# Nanobody mutations against the RBM25 RRM domain

The RRM domain of human RNA-binding protein 25 posed a mixed chemical problem: its β-sheet displayed exposed phenylalanines, bordered by charged side chains and polar loops. Covering such a surface means displacing water from both oily and polar groups.

Target sequence: TTVFVGNISEKASDMLIRQLLAKCGLVLSWKRVQGASGKLQAFGFCEYKEPESTLRALRLLHDLQIGEKKLLVKVDAK

Starting nanobody: QVQLQESGGGLVQPGGSLRLSCAASGFTSEPIVESWVRQAPGEGREWVSSIIERFDEKYYADSVKGRFTIARDNVKNTLYLLMDSLKSDDTAVYYCAKAYSPYSGGEEDWYWGQGTQVTVSS

This is the structural model for those sequences.
């Protein structure tokens, strides 16, 4: 089950984002998109083992203030 | 065999408009990220825009926000870049790039087209 995580502040380390996601459930993978220039983009994808984890991530992490930005969390529309 | 082919480039005057297309074939499943990247002569590649259709998200480089629009036609399996208010700084070869998983130990799932030239000059 896939969660989109976007609007990630440049001040937020990838480790911080991974730790926040892990608080919501068992993370099978976290992949932050890297553009062709090698620069990490402000978005990525998290795979959770359980669907409940995706709902918890949406509830707990969406709009969380990190630096000057609010984290965007979206769940699969399916 | 995955193939990406860009088209729609050309010579335009400043303030003009172009629509770039990227036709795709050979993918065995839907790419997660679809992007436009450009490269001016003698410069490195610059990310322009990405669409994540599955989650209804679009992202743009600051240099093109408000002027460029990324879009996808799912029936035609075609990615578009609508470019308005073109400036001389937009002159570059524009590449379509698509990925299943851009982080899997490198770029092996990151596929590129051959590019289409956009030239903005009077």
């Amino acid at each position: 089950t896939t969660v989109f995580v976007g609007n990630i502040s440049e001040k937020a380390s990838d480790m911080l984002i991974r730790q926040l996601l892990a608080k919501c459930g068992l993370v099978l993978s976290w992949k932050r998109v890297q553009g062709a220039s090698g620069k990490l983009q402000a978005f990525g994808f998290c795979e959770y083992k359980e669907p409940e984890s995706t709902l918890r991530a949406l509830r707990l992490l969406h709009d969380l203030q990190i630096g000057e930005k609010k984290l965007l969390v979206k769940v699969d529309a399916k | 065999q995955v193939q990406l082919q860009e088209s729609g480039g050309g010579l335009v005057q400043p303030g003009g408009s172009l629509r770039l297309s990227c036709a795709a074939s050979g993918f065995t499943s839907e790419p997660i990220v679809e992007s436009w990247v450009r490269q001016a002569p003698g410069e490195g590649r610059e990310w322009v825009s990405s669409i994540i259709e599955r989650f209804d998200e679009k992202y743009y480089a600051d240099s093109v926000k408000g002027r460029f629009t990324i879009a996808r036609d799912n029936v035609k399996n075609t990615l578009y870049l609508l470019m308005d208010s073109l400036k001389s700084d937009d002159t570059a070869v524009y590449y379509c790039a698509k990925a299943y998983s851009p982080y899997s130990g490198g770029e092996e799932d990151w596929y590129w087209g051959q590019g289409t030239q956009v030239t903005v000059s009077s």

All structures and outcomes here were computed, and none was checked by experiment. Numbering is sequential along each chain, without an antibody scheme.

Initially, the binder's CDR2 lay across target F4, F43 and F45, while CDR3 reached target K31 and V33. Each candidate added script-chosen mutations to the current lead, meaning the best binder so far.

## E57→W, S101→W and P102→W

In CDR2, E57 touched target F4 and L72 and formed a salt bridge with K74. In CDR3, S101 had no stable contact and P102 met target V33. With tryptophan at all three, the predicted interaction lost much of its strength against the starting design. No reliable pose emerged, possibly because of the lost charge pair or the added bulk.

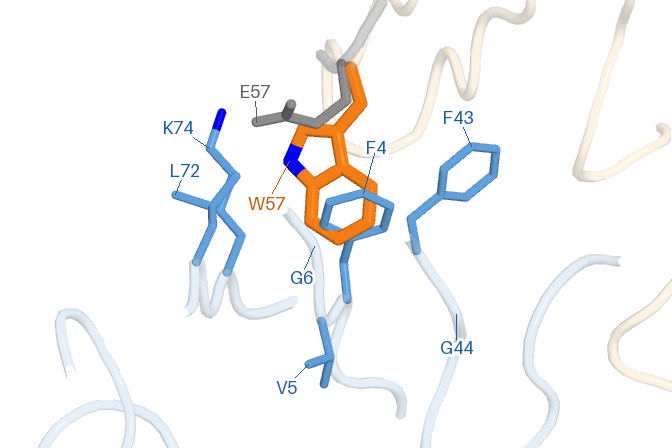
E57→W overlaid on the earlier pose near target F4, L72 and K74, with the old side chain gray, the new one orange and target residues blue. These views use one predicted model apiece and draw its polar contacts as dashes; the discussion ignores those that don't recur across predictions.

## S50→T and D56→W

These CDR2 residues only grazed the target, S50 at F43 and D56 at K74. The variant lost predicted affinity. It could not be placed with confidence, and neither mutation could be blamed individually.

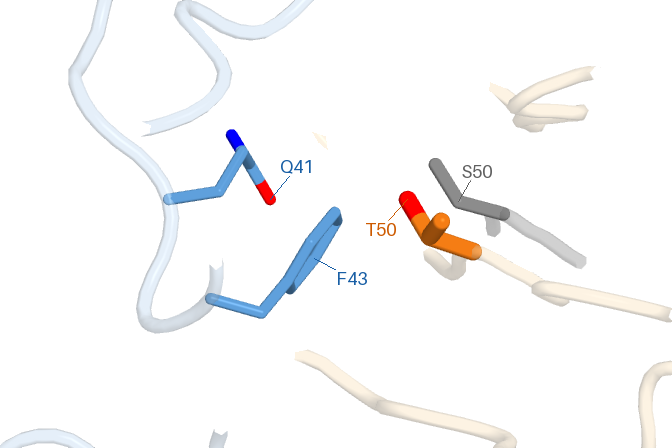
S50→T beside target Q41 and F43.

## E30→D and Y103→R

E30 in CDR1 had no regular partner, while Y103 in CDR3 rested against target K31 and V33. The pair left the modelled hold about as it was, and the lead stayed. D30 remained unengaged, R103 brushed target S29, and binder V33 lost its contact with target V33. The lost contacts seemingly contributed little at this stage.

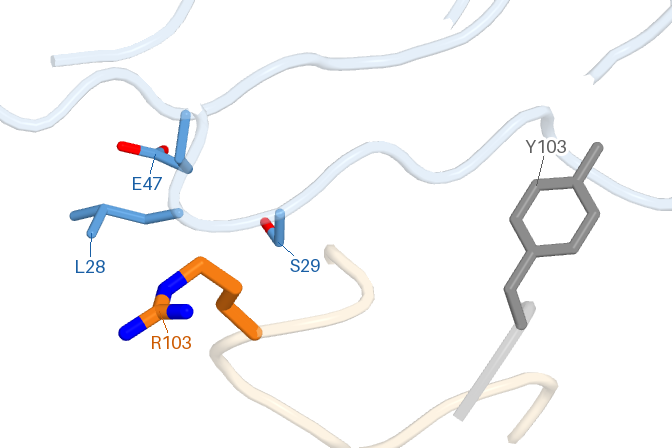
Y103→R near target L28, S29 and E47.

## W110→F

W110 in CDR3 made glancing contact with target A36. Judged against the current lead, the phenylalanine variant's predicted hold was firmer, and the mutation was carried forward. F110 only skimmed target V33, but binder S50 now sat against target F43, while P102 left target V33 and Y103 left target K31. The smaller ring may have let the interface settle differently.

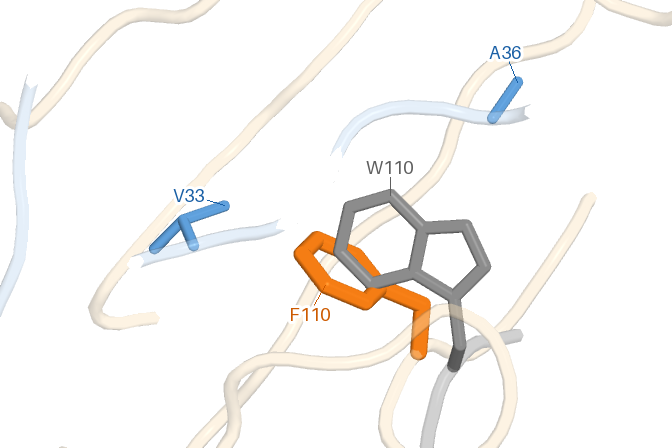
W110→F with target V33 and A36.

## G106→I

G106 in CDR3 lay just within reach of target Q34. Relative to the current lead, G106→I was predicted to bind worse and was dropped. I106 found no lasting contact, so its branched side chain may have restricted the loop without any return in packing.

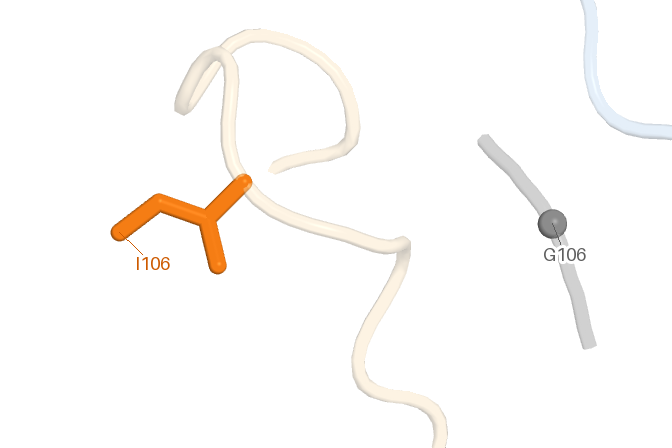
G106→I, with no target residue near enough to draw.

## I52→K

I52 in CDR2 nestled among target F4, F43 and F45. The lysine variant's computed interaction was far weaker than the lead's. No dependable pose was found, plausibly because burying a charge among these rings cost too much in lost hydration.

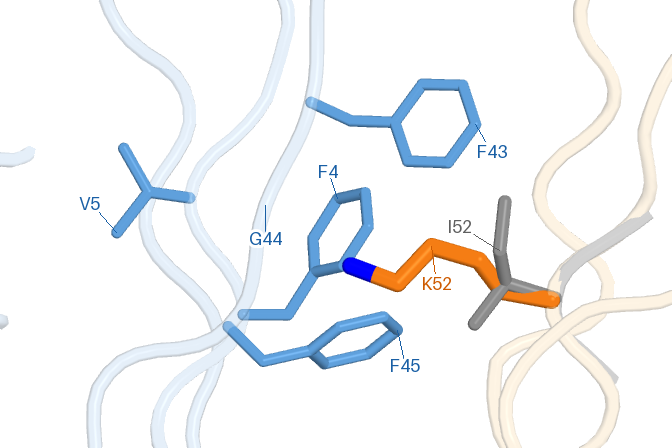
I52→K overlaid on the earlier pose among target F4, F43 and F45.

## I52→T and E107→H

I52 touched the same three phenylalanines, and E107 in CDR3 lay against target A36. This variant roughly kept its predicted affinity and was not adopted. T52 retained target F4 and F45, while H107 only grazed A36. Binder W47 picked up target F43, and binder R54 added packing against target D76 and a backbone hydrogen bond with A77. These gains may have offset the smaller side chain at 52.

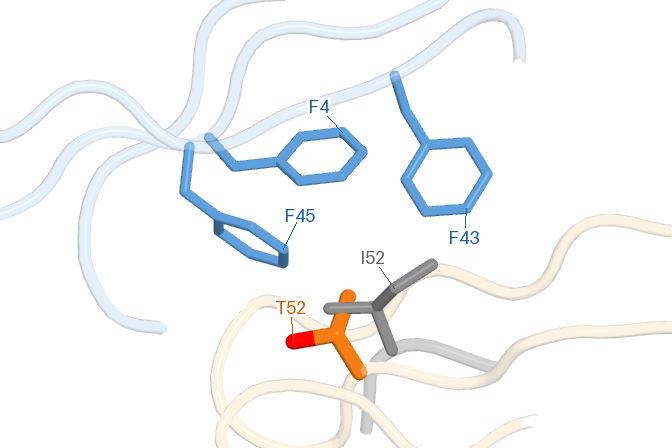
I52→T with target F4, F43 and F45.

## P102→Y, Y103→R and F110→M

In the lead's CDR3, P102 contacted target F45, Y103 met target S29 and E47, and F110 skimmed target V33. The three mutations left the predicted hold looser and were discarded. Y102 reached target K31 as well as F45, but R103 only brushed K31 and M110 had no stable partner. Losing the rings at 103 and 110 perhaps outweighed the new one.

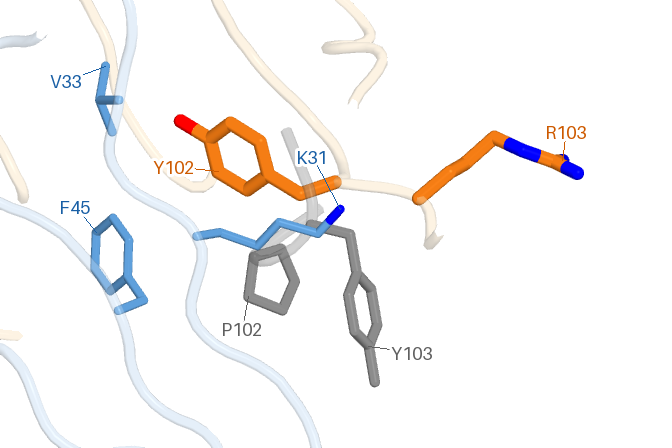
P102→Y and Y103→R near target K31, V33 and F45.

## D56→E

D56 in CDR2 lightly touched target K74. The glutamate variant's modelled hold was neither firmer nor looser than that of the lead, which was retained. Binder F110 moved against target V33, but E56 still only grazed K74, suggesting that a longer acid offered little.

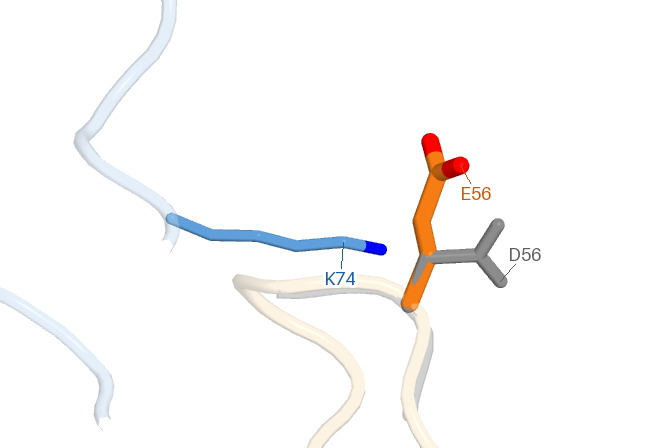
D56→E beside target K74.

## F55→L

F55 in CDR2 contacted target T2, F4, F45, K74, V75 and D76, and its backbone hydrogen-bonded to K74. Relative to the current lead, F55→L was expected to bind far worse. It gave no trustworthy pose. Leucine is also hydrophobic, so the site probably needed the ring's broad, flat shape.

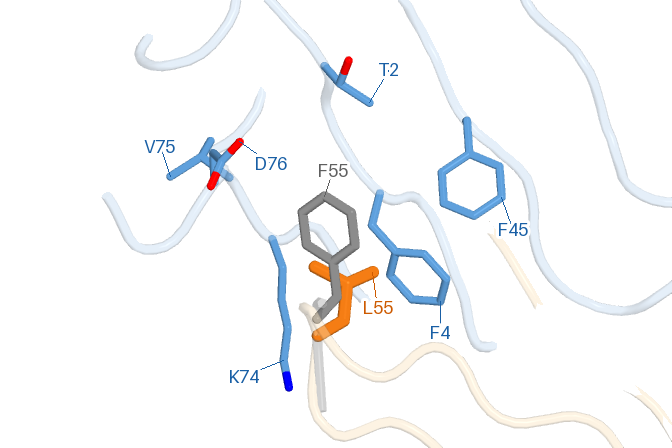
F55→L overlaid on the earlier pose near target F4, F45, K74 and D76.

## P102→F, G105→L and G106→S

Within CDR3, P102 touched target F45, G105 shared a backbone hydrogen bond with target Q34, and G106 grazed that glutamine. The variant's predicted interaction gained strength, making it the current lead. F102 contacted target T2 and F45, while L105 kept the backbone bond and covered target K31, V33 and F45. S106 stayed marginal, and binder D56 gained a backbone hydrogen bond to target K74. Added hydrophobic burial probably helped, although no mutation was tested alone.

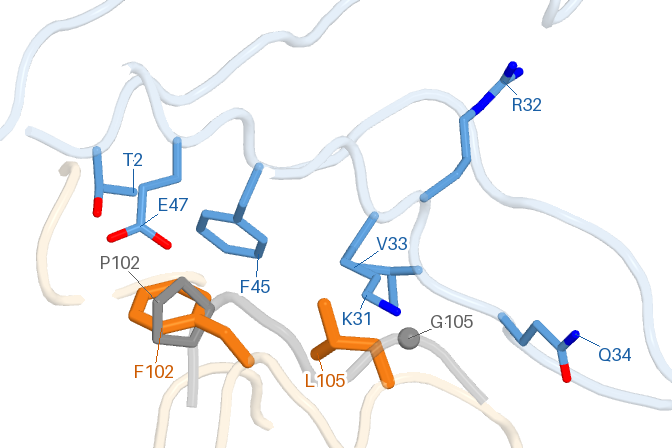
G105→L and P102→F with target T2, K31, V33, Q34 and F45.

## S50→I, F55→K and E107→H

S50 lay against target F43, and F55 against target F4, F45 and K74 to D76. E107 touched target A36 and hydrogen-bonded with Q34, S37 and G38. The variant lost much of its predicted affinity. Its placement was uncertain, and removal of the F55 ring was a likely contributor, given the leucine result.

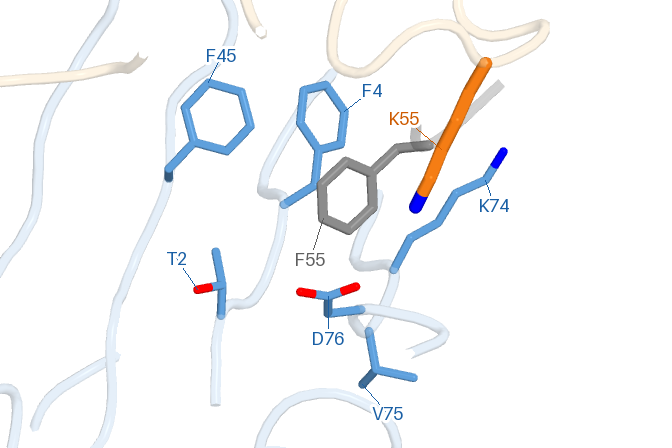
F55→K overlaid on the earlier pose near target F4, F45 and K74.

## F55→L, E57→L and L105→F

F55 occupied its site by target F4 and F45, E57 paired with target K74, and L105 covered target K31, V33 and F45. Together the mutations left the computed hold far looser. No convincing pose remained. F55→L had been damaging alone, so little could be inferred about the other two.

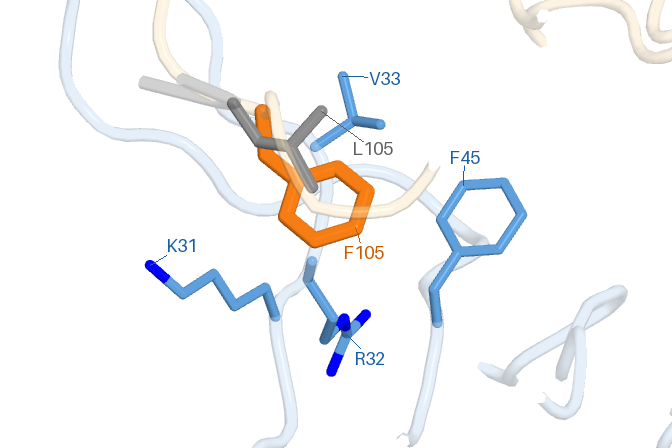
L105→F near target K31, R32, V33 and F45.

## E57→K and S106→D

E57 lay along target F4 and L72 and formed the salt bridge with K74, while S106 brushed target Q34. Judged against the current lead, the predicted hold was much looser. The pose was unresolved. Replacing attraction to target K74 with repulsion was a plausible cause, though D106 may have contributed.

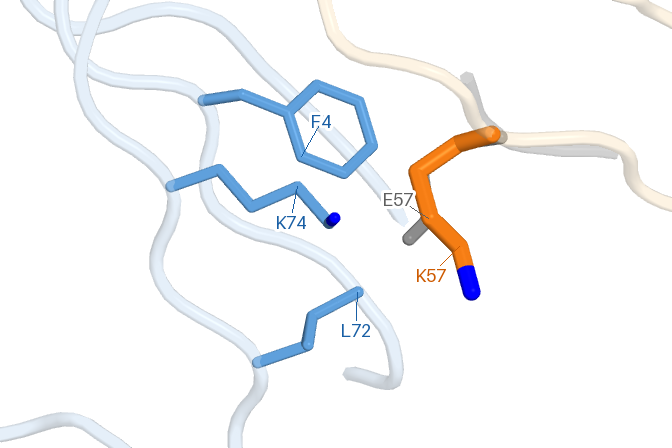
E57→K beside target F4, L72 and K74.

## S50→F, F55→K and S106→L

S50 met target F43, F55 spanned target F4, F45 and K74 to D76, and S106 grazed target Q34. This candidate was predicted to bind far worse, leaving the lead unchanged. It had no reliable placement. Losing F55 could have sufficed, with bulk at 50 or 106 a possible further cost.

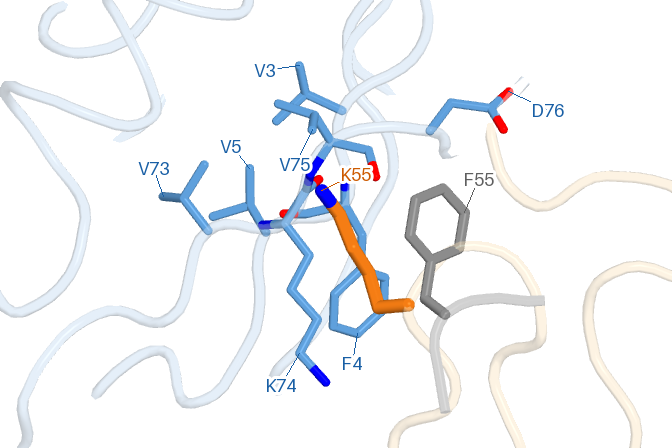
F55→K overlaid on the earlier pose beside target F4, K74, V75 and D76.

## D56→K and A99→T

D56 in CDR2 hydrogen-bonded through its backbone to target K74, and A99 in CDR3 had no persistent contact. The modelled interaction gained strength over the current lead, and both mutations were kept. K56 only brushed target K74, T99 remained unengaged, and binder Y103 gained contact with target S29. These contacts did not clearly explain the improvement.

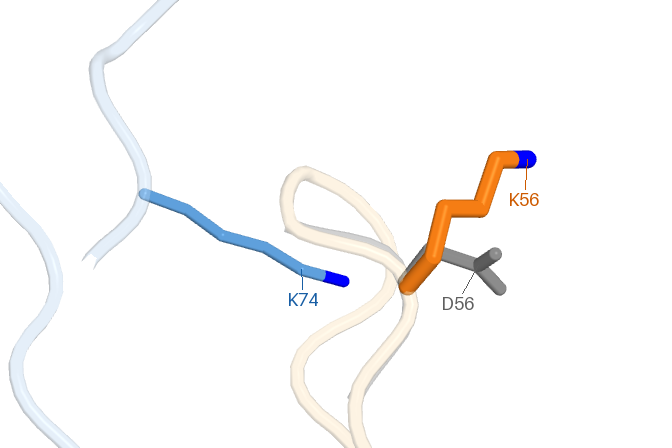
D56→K beside target K74.

## The resulting design

The best design carried D56→K, A99→T, P102→F, G105→L, G106→S and W110→F, and was predicted to bind far better than the start.

Final sequence: QVQLQESGGGLVQPGGSLRLSCAASGFTSEPIVESWVRQAPGEGREWVSSIIERFKEKYYADSVKGRFTIARDNVKNTLYLLMDSLKSDDTAVYYCAKTYSFYSLSEEDFYWGQGTQVTVSS

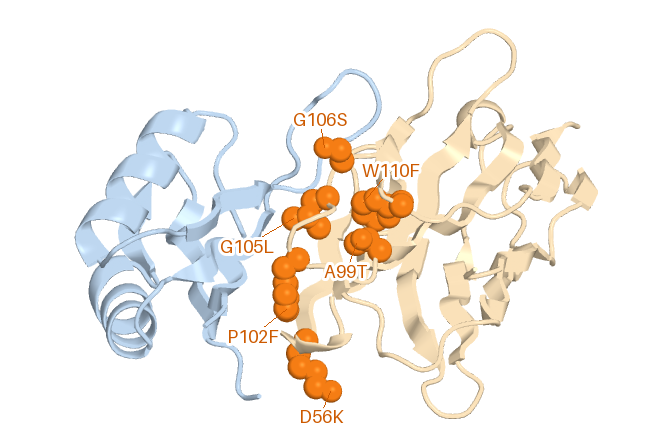
The whole final complex, with the target pale blue, the binder pale orange and side chains that differ from the start as orange spheres.

## What this target wants from a binder

The predictions favored a CDR2 fitted to target F4, F43 and F45. The clearest preferences were the aromatic ring at binder position 55 and an uncharged residue at 52, either isoleucine or, in one combination, threonine. Binder Y59 also covered this patch, while R54 and E57 formed salt bridges with target D76 and K74, respectively. Support for an acid at 57 and a small serine at 50 came only from combined mutations.

In CDR3, the predictions favored phenylalanine over tryptophan at 110. They also favored F102, L105 and S106 as a set, which extended hydrophobic contact over target V33 and F45 while hydrogen-bonding to Q34.

They argued against leucine or lysine at binder position 55, lysine at 52 and isoleucine at 106. Less certainly, they also disfavored enlarging S50 or giving up the negative charge of E57.